Fitting a Nanobody to a YybH Family Protein

The site on this YybH family protein from Alphaproteobacteria mixes methionines and prolines with polar side chains and backbone groups. A binder must cover the greasy parts without burying polar atoms that lack hydrogen-bond partners. All structures and binding outcomes here were computed, not measured.

Target sequence: MPLMVKDIGPTEDVEAIRNQRRGWKDAFVAKNVEQILSYYAPGDELVSYDIMPPLEYSGLDVYRESWKNFFGAFEGSPGMDNKDLQVKCSGDIAFATNLIRLHGKMSGHDVSMWLRETCCMRKIDGKWLLVHDHVSVPMDLSNGMALTGLTPT

Starting nanobody: QVQLQESGGGLVQAGDSLRLSCTTSGSSLSNYAMGWFRQAPGEEREFGASITTDGSTNYADSVKGRFTISRDNAKNTVYLQMNSLKAEDTAVYYCAAGYELFETGAIFFAYWGQGTQVTVSS

Here is the predicted structure of the unmutated complex.
Amino acid sequence: MPLMVKDIGPTEDVEAIRNQRRGWKDAFVAKNVEQILSYYAPGDELVSYDIMPPLEYSGLDVYRESWKNFFGAFEGSPGMDNKDLQVKCSGDIAFATNLIRLHGKMSGHDVSMWLRETCCMRKIDGKWLLVHDHVSVPMDLSNGMALTGLTPT
Amino acid sequence: QVQLQESGGGLVQAGDSLRLSCTTSGSSLSNYAMGWFRQAPGEEREFGASITTDGSTNYADSVKGRFTISRDNAKNTVYLQMNSLKAEDTAVYYCAAGYELFETGAIFFAYWGQGTQVTVSS
Repeated sequence: MPLMVKDIGPTEDVEAIRNQRRGWKDAFVAKNVEQILSYYAPGDELVSYDIMPPLEYSGLDVYRESWKNFFGAFEGSPGMDNKDLQVKCSGDIAFATNLIRLHGKMSGHDVSMWLRETCCMRKIDGKWLLVHDHVSVPMDLSNGMALTGLTPT
Repeated sequence: QVQLQESGGGLVQAGDSLRLSCTTSGSSLSNYAMGWFRQAPGEEREFGASITTDGSTNYADSVKGRFTISRDNAKNTVYLQMNSLKAEDTAVYYCAAGYELFETGAIFFAYWGQGTQVTVSS
């Protein structure tokens, strides 16, 4: 019998956040940069940590350009799968965690890699908007290499 | 942060050859896998060719046998030799630098040039 993934917080807020995560994924698969950014807090509040340089993206303008470049490397639509999404919220603050699988054809090669994702959100004018997200992979400390081939158990 | 500048674009006739150059600054070319992409008006950016830090190359089917990517780390320059050009090769060509994903052979391109126009008249 599988373990239940446990959300924490008011049911209405948890459902809204889960819907937002689905909407974000649909925009990603569509390569729709403006729709992706619509899930983020306006102005300069966003800080994002990606697996590639730079060390951080601060604000929407640089983040928009990073998405355009990222999608430019894909042939056709990229894909994203999720595993073990958990939502925890209280008041107007929330975070969500999951494993995500990025897949598609990139630079002439098939790509499939699992990453760890954390999303941090504020409820602004009745909408749950991202103020921070973070994706990462583990590193082999013996040689400093990223481990991009790990899979969920 | 590495910066990339393309050059060598222009107007040529079908069947001609053209050599594009991409110079790096701010960081050594030897640290990066490199690629050339192209984008025709109204189309998505398309992979053309790539070369790893150790010199292994990969090509899109549409250019294989006609295009050759090469690198000169001492000059911080990557080249795209384009032979037997066709009207379909008309596009803005972008140089890109990135990081190899050893498990797959793919390259995760993080840095892009401004692009150079190549126009092939029939």

Residues are numbered sequentially along each chain, not by an antibody scheme. Every substitution lay in the nanobody's third binding loop, CDR3, and the starting design was the first lead.

1. The first step was Gly105Ala/Ala106Met. Gly105 had grazed the target's His109, and Ala106 had packed against it. The variant was predicted to bind less avidly than the current lead and was dropped. No reliable bound structure emerged, so crowding near the histidine was only a conjecture.

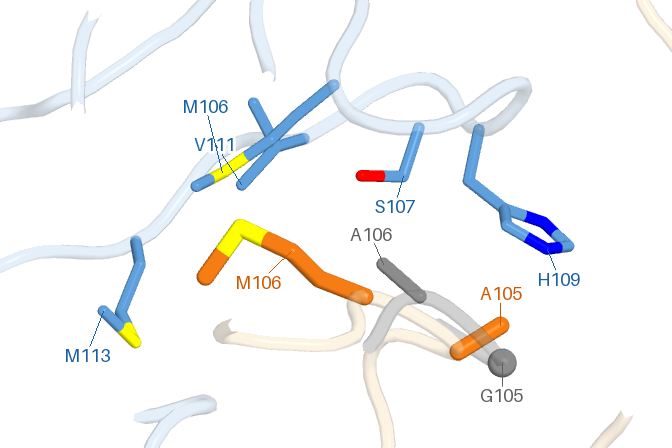
Gly105Ala/Ala106Met near target Met106, Ser107, His109, Val111 and Met113, with old side chains gray, new ones orange and target residues blue. Only one of the repeated predictions is pictured each time, with dashes for its possible hydrogen bonds; the description keeps to bonds found in a majority of the models.

2. Leu101Tyr/Ala106Arg replaced a leucine that brushed the target's Met113 and Thr148, along with the same alanine. The model indicated a greatly weakened interface, and the lead stayed. The binder could not be placed confidently, and either larger side chain might have been responsible.

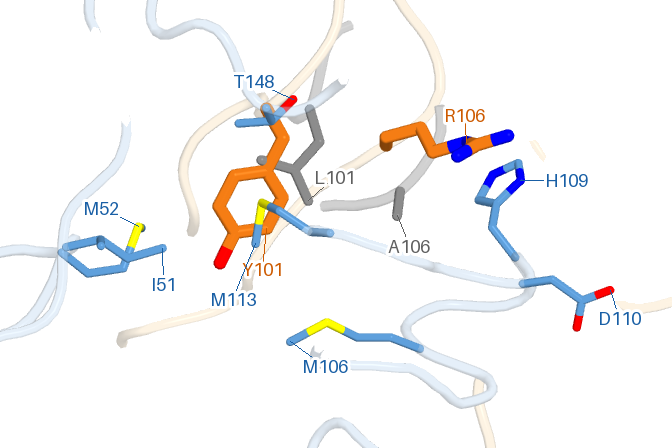
Leu101Tyr/Ala106Arg with target Ile51, Met52, Met106, His109, Asp110, Met113 and Thr148.

3. Phe109Trp enlarged a ring that lightly touched the target's Met52 and Ser107. The variant was predicted to bind about as strongly and was not kept. Tryptophan packed on target Ala73 and hydrogen-bonded to Ser107, but the binder's Ile107 lost its backbone bond to that serine, and its Phe108 left target Ile51. Gains and losses apparently cancelled.

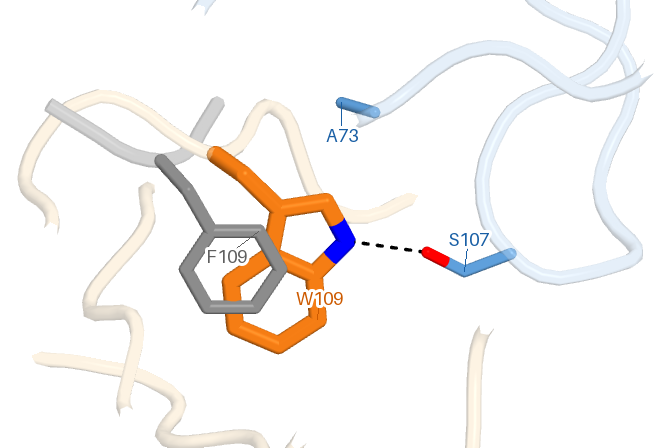
Phe109Trp with target Ala73 and Ser107.

4. Tyr99Met/Tyr111Lys removed two rings near the target's Pro53, on which Tyr99 had packed and which Tyr111 had skimmed. Had the pair been adopted, the target was expected to be held more weakly, so the lead stood. No dependable complex was obtained. Aromatic rings stack well on proline, and losing either might have mattered.

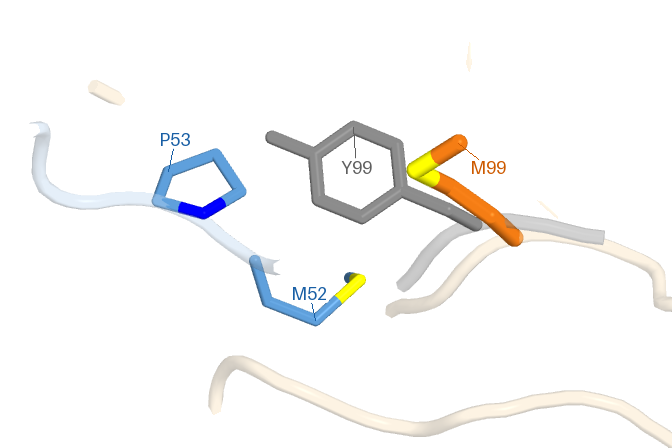
Tyr99Met with target Met52 and Pro53.

5. Tyr99His/Leu101His altered the tyrosine on the target's Pro53 and the leucine bordering its Met113 and Thr148. This binder roughly matched the current lead in predicted binding and did not replace it. His99 made no steady contact, and the binder's Phe108 left target Ile51, but His101 packed on Met113 and Thr148 and hydrogen-bonded to the latter. A gain at 101 may have masked a loss at 99.

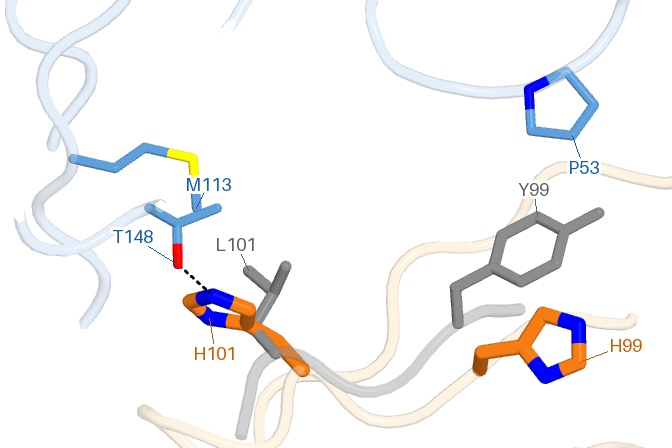
Tyr99His/Leu101His with target Pro53, Met113 and Thr148.

6. Phe108Asn put an amide in place of a ring packed among the target's Ile51, Met52, Phe70 and Met106. The variant was predicted to bind less avidly and was discarded. Asparagine reached only the two methionines. Although the binder's Tyr99 and Phe102 gained contacts, a small polar group presumably filled this hydrophobic pocket poorly.

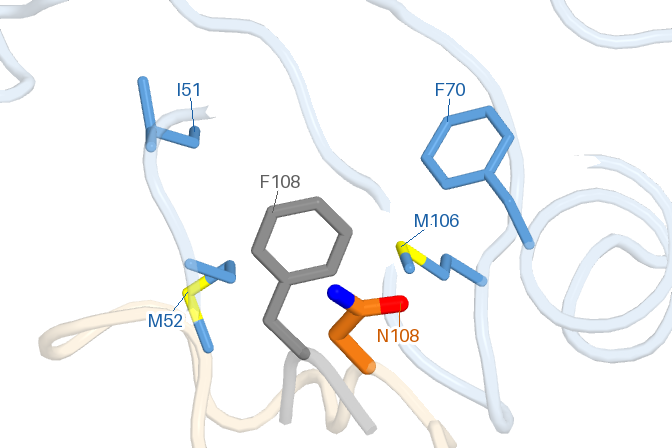
Phe108Asn with target Ile51, Met52, Phe70 and Met106.

7. Gly105Ser added a side chain where glycine had grazed the target's His109. The model left the interface about as strong, and the lead was unchanged. Serine packed on His109 and bonded to it through its own backbone. However, the binder's Ala106 lost that histidine and its Ile107 lost the bond to target Ser107, suggesting an even trade.

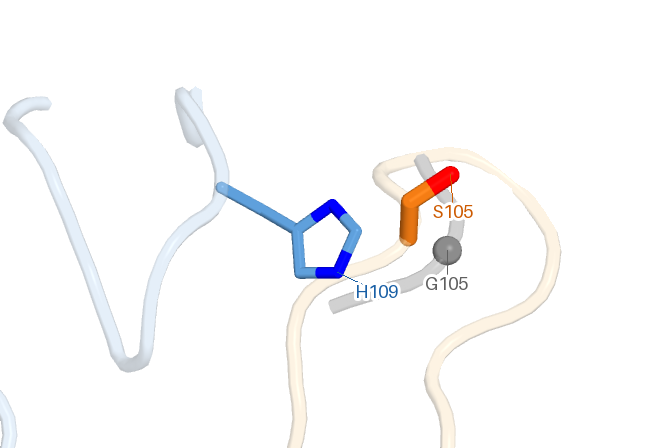
Gly105Ser with target His109.

8. Phe108Val returned to the ring lying against the target's Ile51, Met52, Phe70 and Met106. The variant probably bound less strongly, by the model's account, and was set aside. Like asparagine, valine touched only the methionines, implying that this pocket needed bulk as well as hydrophobicity.

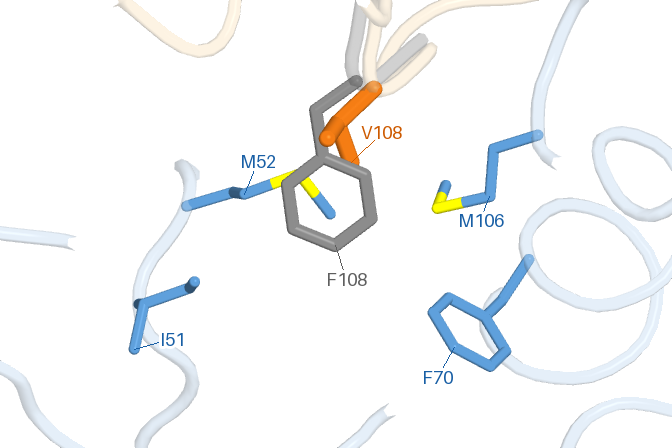
Phe108Val with target Ile51, Met52, Phe70 and Met106.

9. Leu101Gln made polar the residue that brushed the target's Met113 and Thr148. With this substitution the target was expected to be held more tightly, and the variant became the current lead. Glutamine packed on both residues and hydrogen-bonded to Thr148 and the backbone of target Ser112. The binder's Glu103 also bonded to the backbone of target Gly149, while its Thr104 and Ala106 settled on target Val111. The amide seemingly satisfied polar groups that leucine could not, outweighing lost packing on target His109 and Ile51.

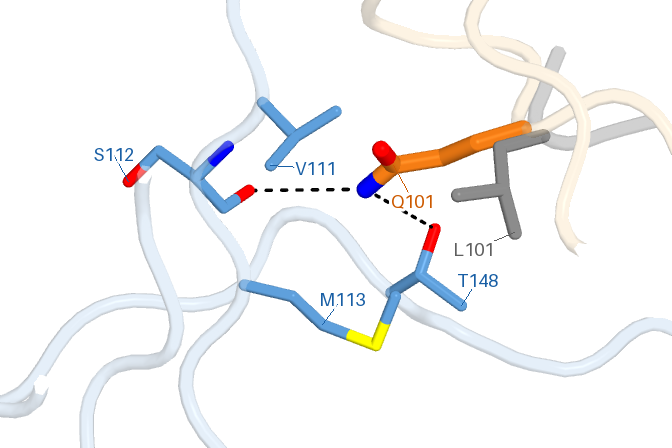
Leu101Gln with target Val111, Ser112, Met113 and Thr148.

10. Phe102Pro replaced a ring that had initially packed on the target's Met145 but by now had no steady contact. The binder was predicted to outbind the current lead and succeeded it. Proline only skimmed target Thr148, while the binder's framework Trp112 gained packing on target Ala73. These contacts explained little, but proline restricts backbone rotation and may have steadied the loop.

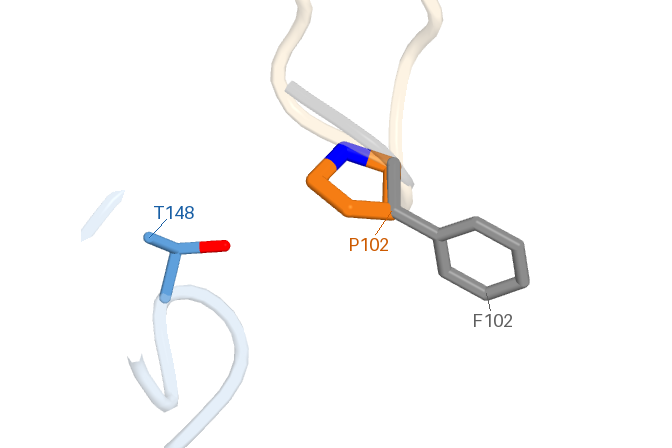
Phe102Pro with target Thr148.

11. Gly105Arg/Ala106Gly changed a glycine close to the target's Ser107 and His109 and an alanine now resting on its Val111. The variant was predicted to bind more avidly and became the lead. Arg105 packed on His109, while Gly106 lay lightly against target Met106, Ser107, His109 and Val111. Arginine may have covered the histidine while glycine eased a tight turn, but neither substitution was tested alone.

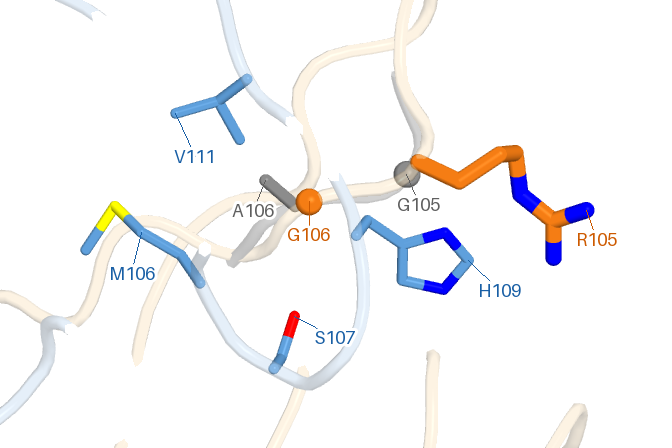
Gly105Arg/Ala106Gly with target Met106, Ser107, His109 and Val111.

12. Gly106Ser added a side chain to the glycine skirting those four target residues. The model showed a weaker interface, so glycine stayed. Serine bonded to the backbone of target His109 and packed on Val111, but the binder's Ile107 stopped packing on target Ser107. Even a small side chain seemed to disturb the loop.

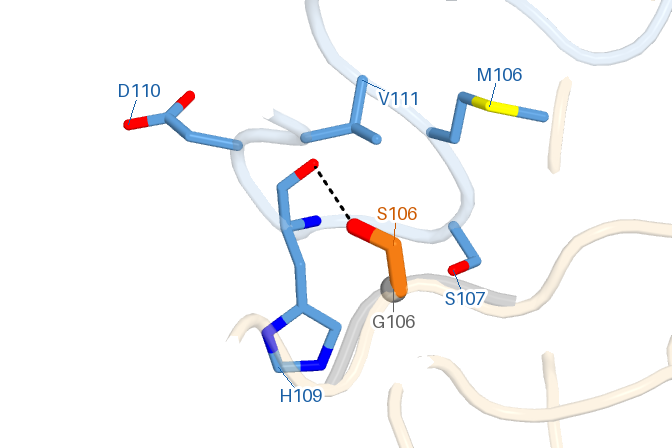
Gly106Ser with target Met106, Ser107, His109, Asp110 and Val111.

13. Tyr99Lys replaced the ring now packed on the target's Met52 and Pro53. In the prediction, the variant probably bound less strongly, and it was dropped. Lysine found no steady partner, its flexible, charged chain apparently a poor substitute for a flat face on this nonpolar patch.

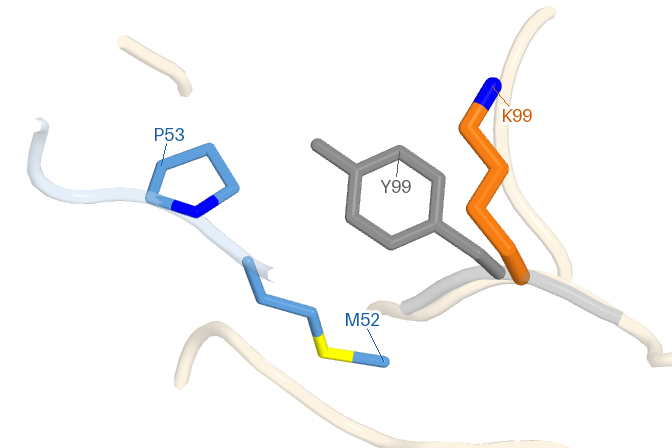
Tyr99Lys with target Met52 and Pro53.

14. Phe109Met exchanged a ring that grazed the target's Met52, Ala73 and Ser107. The target was expected to be held about equally tightly, and phenylalanine was retained. Methionine packed on Ala73, while the binder's Tyr111 lost its packing on target Pro53. As in step 3, the position appeared tolerant.

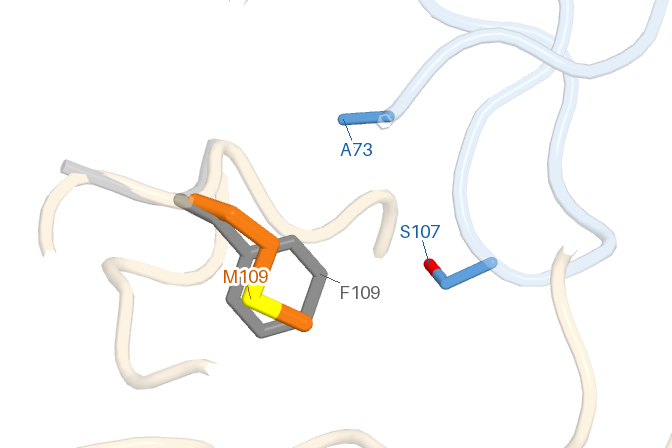
Phe109Met with target Ala73 and Ser107.

15. Tyr99Leu/Gly106Ile changed the tyrosine on the target's Met52 and Pro53 and the glycine beside its His109 and Val111. This binder was predicted to underperform the current lead by a wide margin and was discarded. Leu99 made no steady contact. Ile106 packed on His109 and Val111, but the binder's Gln101 lost its bonds to the backbones of target Ser112 and Thr148. The loop had probably shifted, though the substitutions' effects could not be separated.

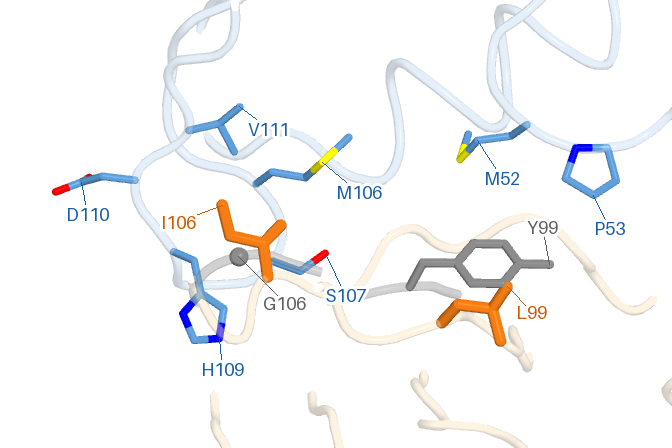
Tyr99Leu/Gly106Ile with target Met52, Pro53, Met106, Ser107, His109, Asp110 and Val111.

16. Phe108Pro replaced the ring now enclosed by the target's Met52, Leu102, Met106, Val111 and Met113. The variant was predicted to bind far less avidly and was not kept. No trustworthy complex resulted. Proline presumably underfilled the pocket, like asparagine and valine, and may also have distorted the backbone.

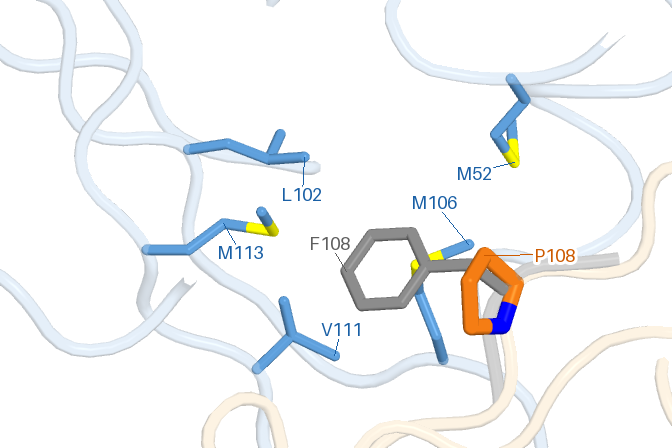
Phe108Pro with target Met52, Leu102, Met106, Val111 and Met113.

The best design was that of step 11, carrying Leu101Gln/Phe102Pro/Gly105Arg/Ala106Gly. Its interface was modelled with confidence, and its predicted binding far exceeded the starting design's.

Final nanobody: QVQLQESGGGLVQAGDSLRLSCTTSGSSLSNYAMGWFRQAPGEEREFGASITTDGSTNYADSVKGRFTISRDNAKNTVYLQMNSLKAEDTAVYYCAAGYEQPETRGIFFAYWGQGTQVTVSS

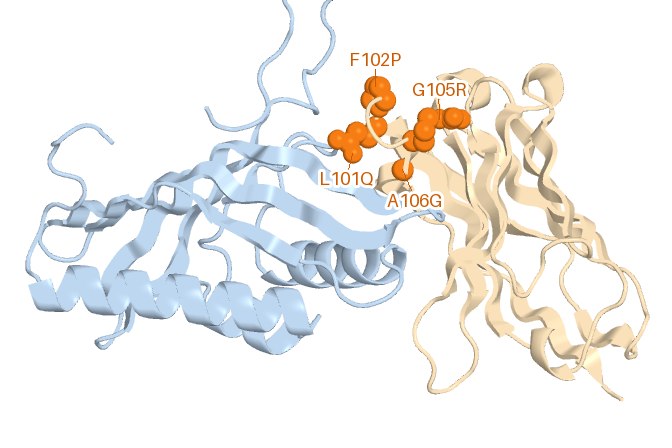
The final complex, with target pale blue, binder pale orange and side chains that differ from the start as orange spheres.

The predictions favored two aromatic anchors in the binder: Phe108 in the target's methionine-rich pocket and Tyr99 on its Met52 and Pro53. At binder position 101 they favored an amide able to bond to target Ser112 and Thr148, followed by proline at 102. Arginine at 105, against target His109, was favored together with glycine at 106, while 109 accepted several large hydrophobic residues. The binder's Glu44, paired with target Lys31, and its Asn58 and Ile107, bonded to target Ser107, supported the modelled interface but were never varied. The predictions argued against shrinking Phe108, removing the ring at 99 or adding bulk at 106, even where doing so made new contacts.